# Side-chain preferences of a minibinder against a bacterial SnoaL-like domain-containing protein

A surface rich in glycine and alanine gives a binder few large side chains to grip. This site on a bacterial SnoaL-like domain-containing protein poses that problem, with small residues spread among hydrophobic and charged groups. All structures and binding outcomes here are computed, and none has been measured.

Target sequence: MTGTPETPDPTRAAARQVFLDHLDLLTSGRAAEWTELFTEDGVLEFPYAPPGYPTRLQGRGELFAHVAAFPKAFRLEMKDVRIHETVDPTLVIAELRSEGIALGTGRPYNQSYISVVETVDGKISRYVDYWNPLVAMDSLGGSADDMIMAFGAG

Starting 68-residue minibinder: SPPKTEKDYAKETDKRLIPYFIKNIKKLLDDAKDKGGIGGMSEEELKRFLDQIIDVLKLIIEAEEEMQ

This is the structural model for those sequences.
Amino acid sequence: MTGTPETPDPTRAAARQVFLDHLDLLTSGRAAEWTELFTEDGVLEFPYAPPGYPTRLQGRGELFAHVAAFPKAFRLEMKDVRIHETVDPTLVIAELRSEGIALGTGRPYNQSYISVVETVDGKISRYVDYWNPLVAMDSLGGSADDMIMAFGAG
Amino acid sequence: SPPKTEKDYAKETDKRLIPYFIKNIKKLLDDAKDKGGIGGMSEEELKRFLDQIIDVLKLIIEAEEEMQ
Repeated sequence: MTGTPETPDPTRAAARQVFLDHLDLLTSGRAAEWTELFTEDGVLEFPYAPPGYPTRLQGRGELFAHVAAFPKAFRLEMKDVRIHETVDPTLVIAELRSEGIALGTGRPYNQSYISVVETVDGKISRYVDYWNPLVAMDSLGGSADDMIMAFGAG
Repeated sequence: SPPKTEKDYAKETDKRLIPYFIKNIKKLLDDAKDKGGIGGMSEEELKRFLDQIIDVLKLIIEAEEEMQ
């Protein structure tokens, strides 16, 4: 048993920090630095993506292509980040939201997220990114096609 | 052939985004036409309409400059 919870596990601290770094680099448009936060074969998944939008990206090339579009589509501030402690120090589960605008439409983009992030040696190995696709579609122009045009996918 | 670089991906992203931004401008123009054109707008509405078009045009210009 621990007498006092005072010094965080370095593994847990690294996992939390890479998640927080991810938020900063994403919103500041630092795409190359953002992709370096992932392992070489890291995975980003979008389980609530609408039909036609990619549901899974793997590897730094695909990750870079995704994040290169993000700061050109949105200007956002991340807010109310709540990281939930789990028994696995390499796992980050977080609730957060963002406020901002879609740059191409001038419409607001105010999104809520759940992030489930697996890490290895302080890098993101798998990021499951839950967000509301209706909010994203409305913000980007009103349809899934608008969202696909803004962020690609075949 | 060699794998794509980060610069290659950035240019591909800009190339894709330009048609999307053009679609947004067309939508703004169509919406204005449906409301009776610029003559049907208040001064405040006209300013917001023009500012949004200018903002999207700036996004197109930035994307084209990055592609060079």

Each variant is made from, and compared with, the reference, meaning the best design so far. Edits are kept only when their variant becomes the reference.

## Helix 1 and its flanking contacts

Predicted affinity following E6->Y turns out higher, making this variant the reference. In binder helix 1, glutamate rests against target A32 and F64. Tyrosine keeps both, reaches T35 and hydrogen-bonds to E36. The ring probably adds buried surface while removing a negative charge near that target carboxylate.

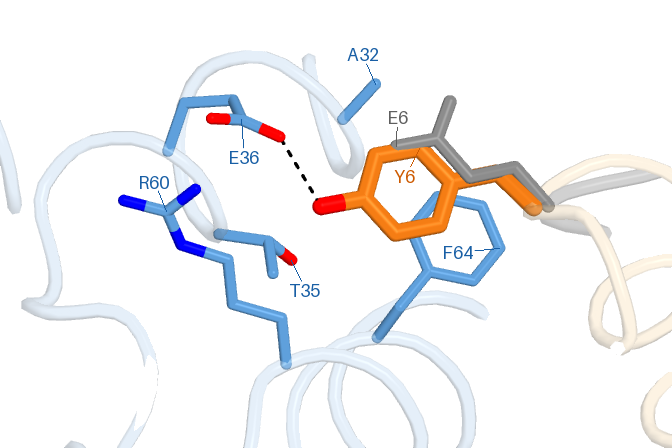
E6->Y with target A32, T35, E36, R60 and F64, showing the old side chain in gray, the new in orange and target residues in blue. Each close-up shows one of several predicted models, with close polar atoms joined by dashes; only those that persist from model to model count as bonds in the text.

The computed outcome for Y6->L, R16->K, Y20->I and V56->L is a large loss, with no reliable placement of the binder. In the reference, binder Y6 hydrogen-bonds to target E36, R16 to the A150 and G152 backbone, and Y20 to the L140 backbone, while V56 meets G104. Disrupting several polar anchors may explain the loss.

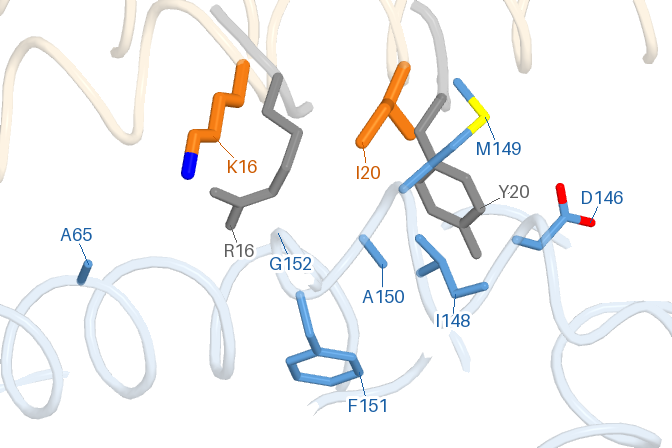
R16->K and Y20->I with target D146, M149, A150, F151 and G152.

The L17->F variant is predicted to perform far worse than the reference. Leucine lies against target A69, K72 and A150, whereas phenylalanine yields no dependable complex. A rigid ring may not fit this space.

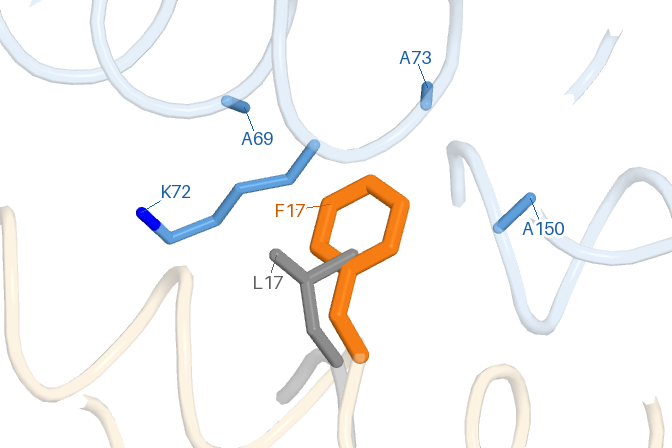
L17->F with target A69, K72, A73 and A150.

Modelled affinity following D14->Y, R16->E, Y20->W and V56->T turns out much lower, and the binding geometry is uncertain. The edits remove the groups that pair with target K72 and hydrogen-bond to the A150, G152 and L140 backbone, and alter the contact with G104. Their effects cannot be separated.

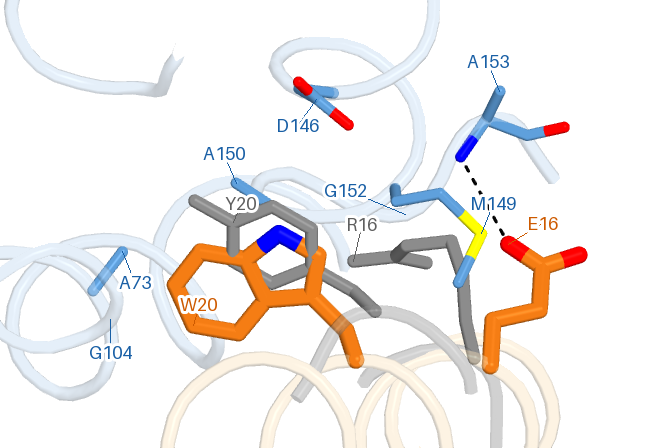
Y20->W and R16->E with target D146, M149, A150 and G152.

The predicted outcome for R16->I with E66->D is a loss. Binder D66 preserves the salt bridge to target K72. Isoleucine, however, trades arginine's contacts along target M149 to G152, including backbone hydrogen bonds, for contact with G154, making it the likelier cause.

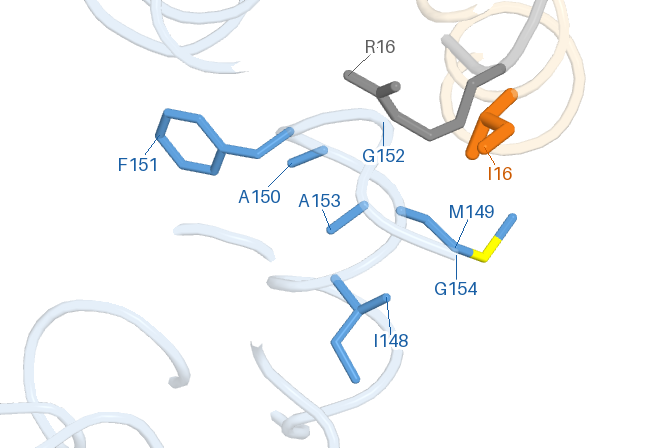
R16->I with the target segment from I148 to G154.

The variant with T13->V and V56->N is predicted to perform better than the reference and replaces it. Binder V13 gives up a hydrogen bond to the target A65 backbone but lies against A65, A68 and A69. In helix 2, N56 adds a hydrogen bond to the target G104 backbone, which valine could only touch. Either match may help: nonpolar side chain to alanine patch, or amide to backbone.

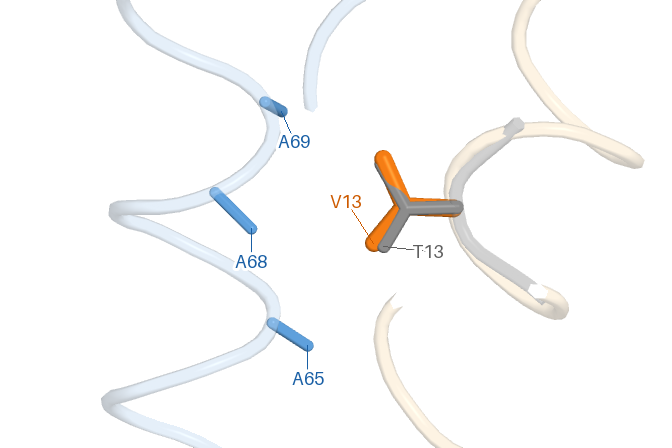
T13->V with target A65, A68 and A69.

## The target's L103–G106 segment and nearby binder positions

Computed affinity following N56->D turns out much lower, with no trustworthy bound arrangement. Aspartate is about the size of asparagine but cannot donate a hydrogen bond. It probably presents negative charge where the target G104 backbone favors a donor.

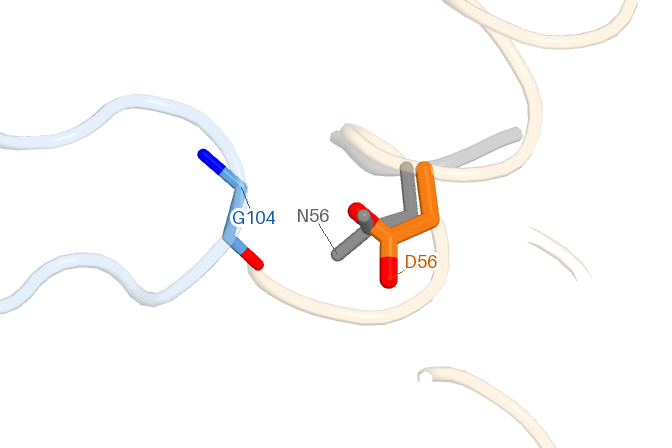
N56->D with target G104, the variant laid onto the earlier design's pose.

The modelled outcome for V13->W, L17->M, N24->Y and N56->H is a large loss, and the complex is poorly defined. Tryptophan may crowd the target alanines that valine covers, while rings replace the binder amides bonded to target G104. The effect of methionine at the contact with target K72 and A150 is not isolated.

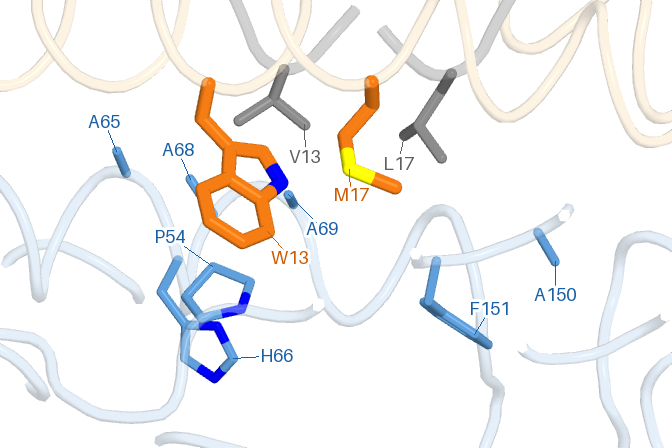
V13->W and L17->M with target A65, A68, A69, A150 and F151.

The F21->V variant is expected to perform far worse than the reference. Phenylalanine only grazes target K72, and valine makes no persistent contact. Binder R16 also loses its hold on the target M149 and A150 backbone and on F151, suggesting that the ring supports the interface indirectly.

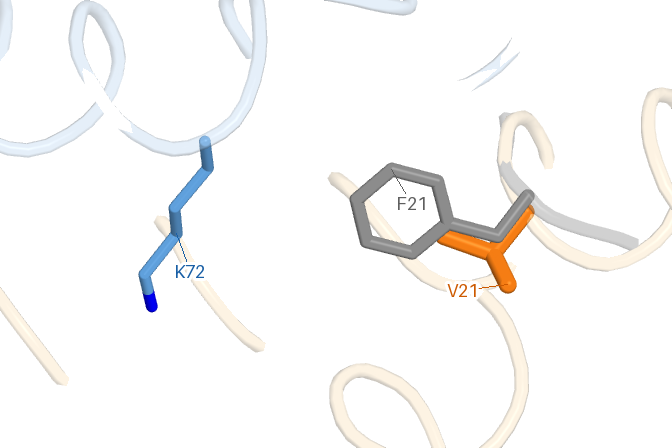
F21->V with target K72.

Predicted affinity following N56->F and L59->N turns out much lower. Binder F56 touches target L103 and G104 but forfeits the G104 hydrogen bond. N59 gives up leucine's contact with target L103 and only brushes K72. Swapping polar and nonpolar character may therefore mismatch either position.

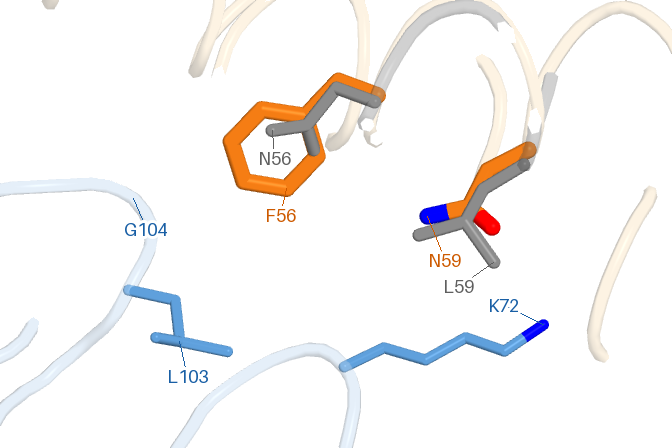
N56->F and L59->N with target K72, L103 and G104, the old binder laid onto the new pose.

The computed outcome for D55->N is a wash, so the reference stays. A marginal contact with target L103 becomes a backbone hydrogen bond, while binder Y6 loses contact with target R60. An added hydrogen bond need not bring a net benefit.

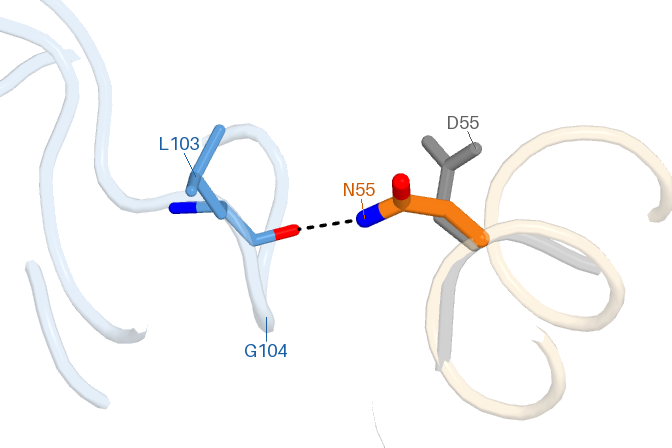
D55->N with target L103 and G104.

## The interface rim and the faces of both helices

The variant with binder edits A32->V and E62->D is predicted to perform better and becomes the reference. Neither position consistently touches the target, before or after. Binder K27 gains a hydrogen bond to the target G141 backbone and a salt bridge to D146, although the contacts do not explain how.

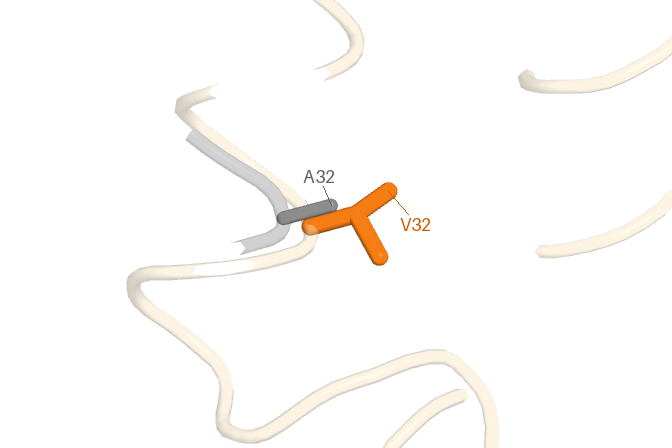
Binder A32->V, with no target residue close enough to be drawn.

Modelled affinity following K23->H, N24->L, R48->E and Q52->R turns out higher, and these edits enter the reference. Binder H23 replaces a salt bridge to target D146 with a hydrogen bond. L24 loses the bond to target G104 but lies against G104 and T105, and binder position 48 remains off the interface. R52 hydrogen-bonds to the target L103 and G104 backbone, whereas glutamine bonded to G106. Arginine's reach and multiple donors plausibly suit this loop, but no edit earns sole credit.

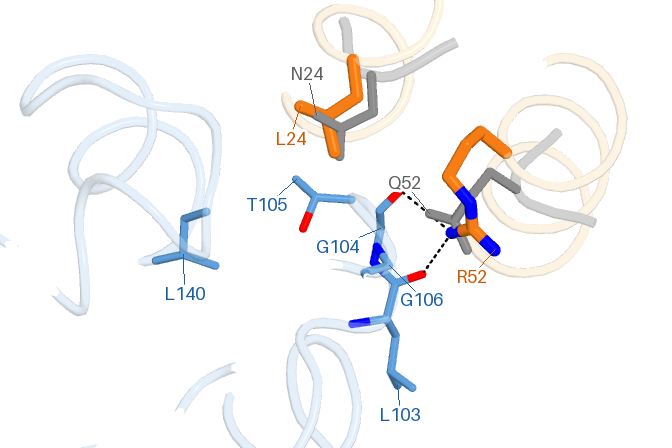
Q52->R and N24->L with target L103, G104, T105, G106 and L140.

The predicted outcome for L17->Y is a large loss. Leucine's contacts with target K72 and A150 give way to an unresolved binding mode. As with phenylalanine, an aromatic ring appears too bulky here.

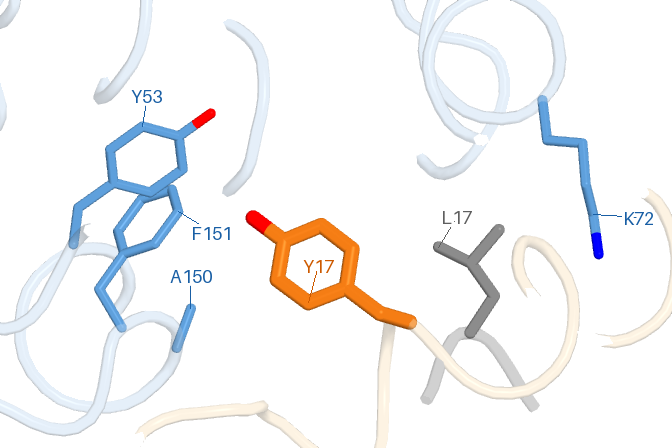
L17->Y with target Y53, K72, A150 and F151.

The variant with A10->V and D55->N is computed to perform far worse than the reference. Binder position 10 loses its faint contacts with target F64 and K72, as does position 55 with L103. The binder shifts, and its Y6 and R16 shed contacts. Since D55->N alone is neutral in an earlier reference, suspicion falls on valine.

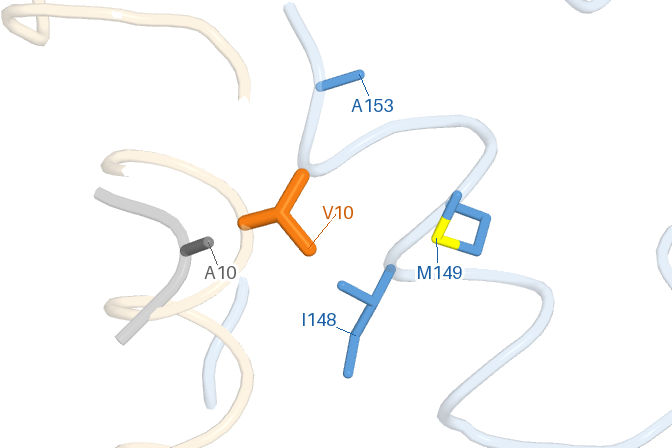
A10->V with target I148, M149 and A153, the old binder laid onto the new pose.

Expected affinity following R52->A and N56->Q turns out much lower. Glutamine retains the hydrogen bond to target G104, but alanine loses all of arginine's contacts from L103 to G106. Truncating binder R52 is the more plausible cause.

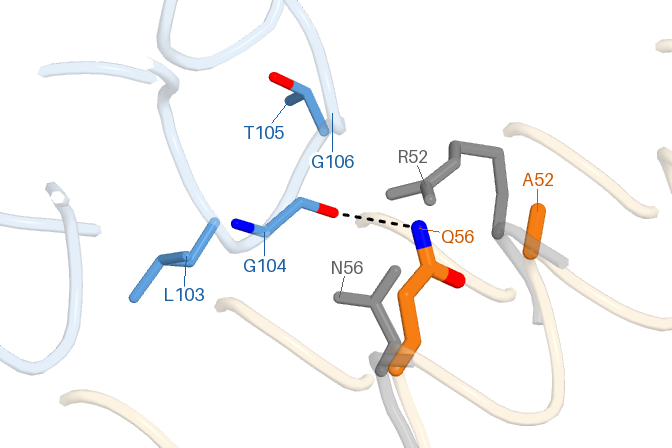
R52->A and N56->Q with target L103, G104, T105 and G106.

The modelled outcome for K15->E with M67->I is a wash, and neither edit is kept. Both binder positions lack lasting target contacts before and after, consistent with their tolerance of change.

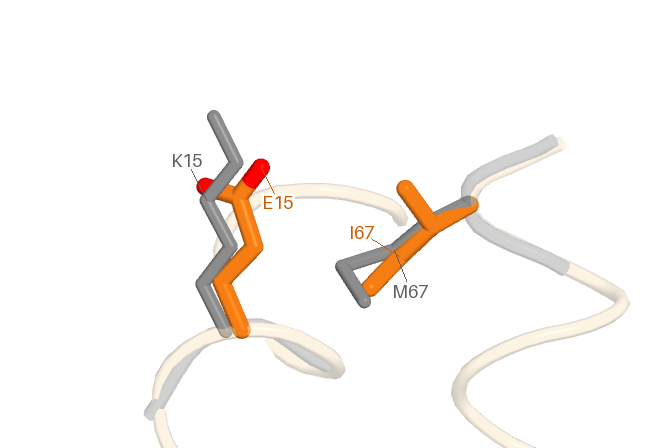
K15->E and M67->I, with no target residue close enough to be drawn.

The variant with A10->L and M41->L is predicted to perform on par with the reference, which stays. Binder L10 skims target F64 and K72, as alanine does, and also A68, while binder loop position 41 remains out of contact. Size alone is thus unlikely to explain the A10->V variant; valine's branching next to the helix backbone may matter more.

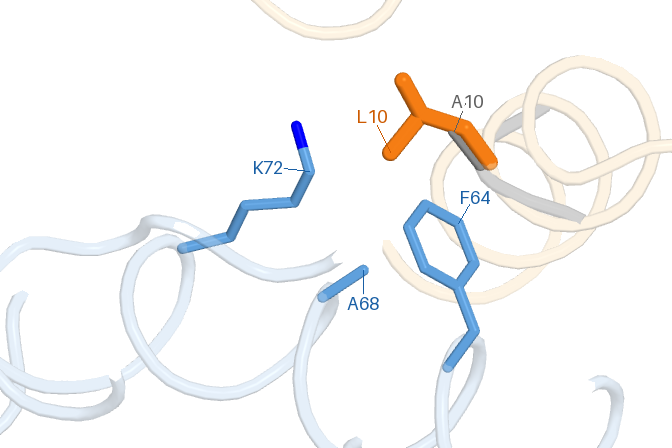
A10->L with target F64, A68 and K72.

## The assembled interface

The best design carries E6->Y, T13->V, K23->H, N24->L, A32->V, R48->E, Q52->R, V56->N and E62->D. It is predicted to bind far better than the starting design, and its interface is modelled with confidence.

Final sequence: SPPKTYKDYAKEVDKRLIPYFIHLIKKLLDDVKDKGGIGGMSEEELKEFLDRIIDNLKLIIDAEEEMQ

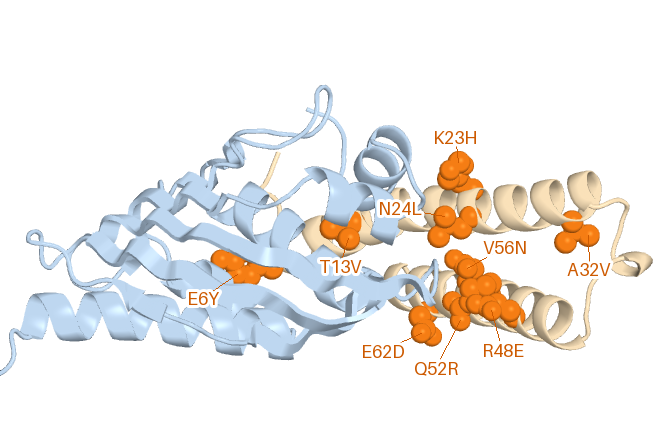
The whole final complex, with the target in pale blue, the binder in pale orange and side chains that differ from the start as orange spheres.

Along binder helix 1, the predictions favor tyrosine at position 6 beside target E36 and F64, a compact side chain at 13 over the alanine patch, and leucine at 17. Binder R16 and Y20 supply hydrogen bonds to target backbone, Y9 covers target G61, F64 and A65, and F21 appears to lend indirect support.

On helix 2, they favor hydrogen-bond donors, arginine at 52 and asparagine at 56, facing the target L103–G104 backbone, with nonpolar binder L59 alongside. Binder D14 and E66 complement target K72, while binder H23 and K27 engage target D146.

The clearest things to avoid, by these predictions, are aromatic rings at binder position 17, negative charge at 56 and shrinking F21 to valine. Combined edits also argue, less directly, against valine at 10 and against removing the arginines at 16 and 52.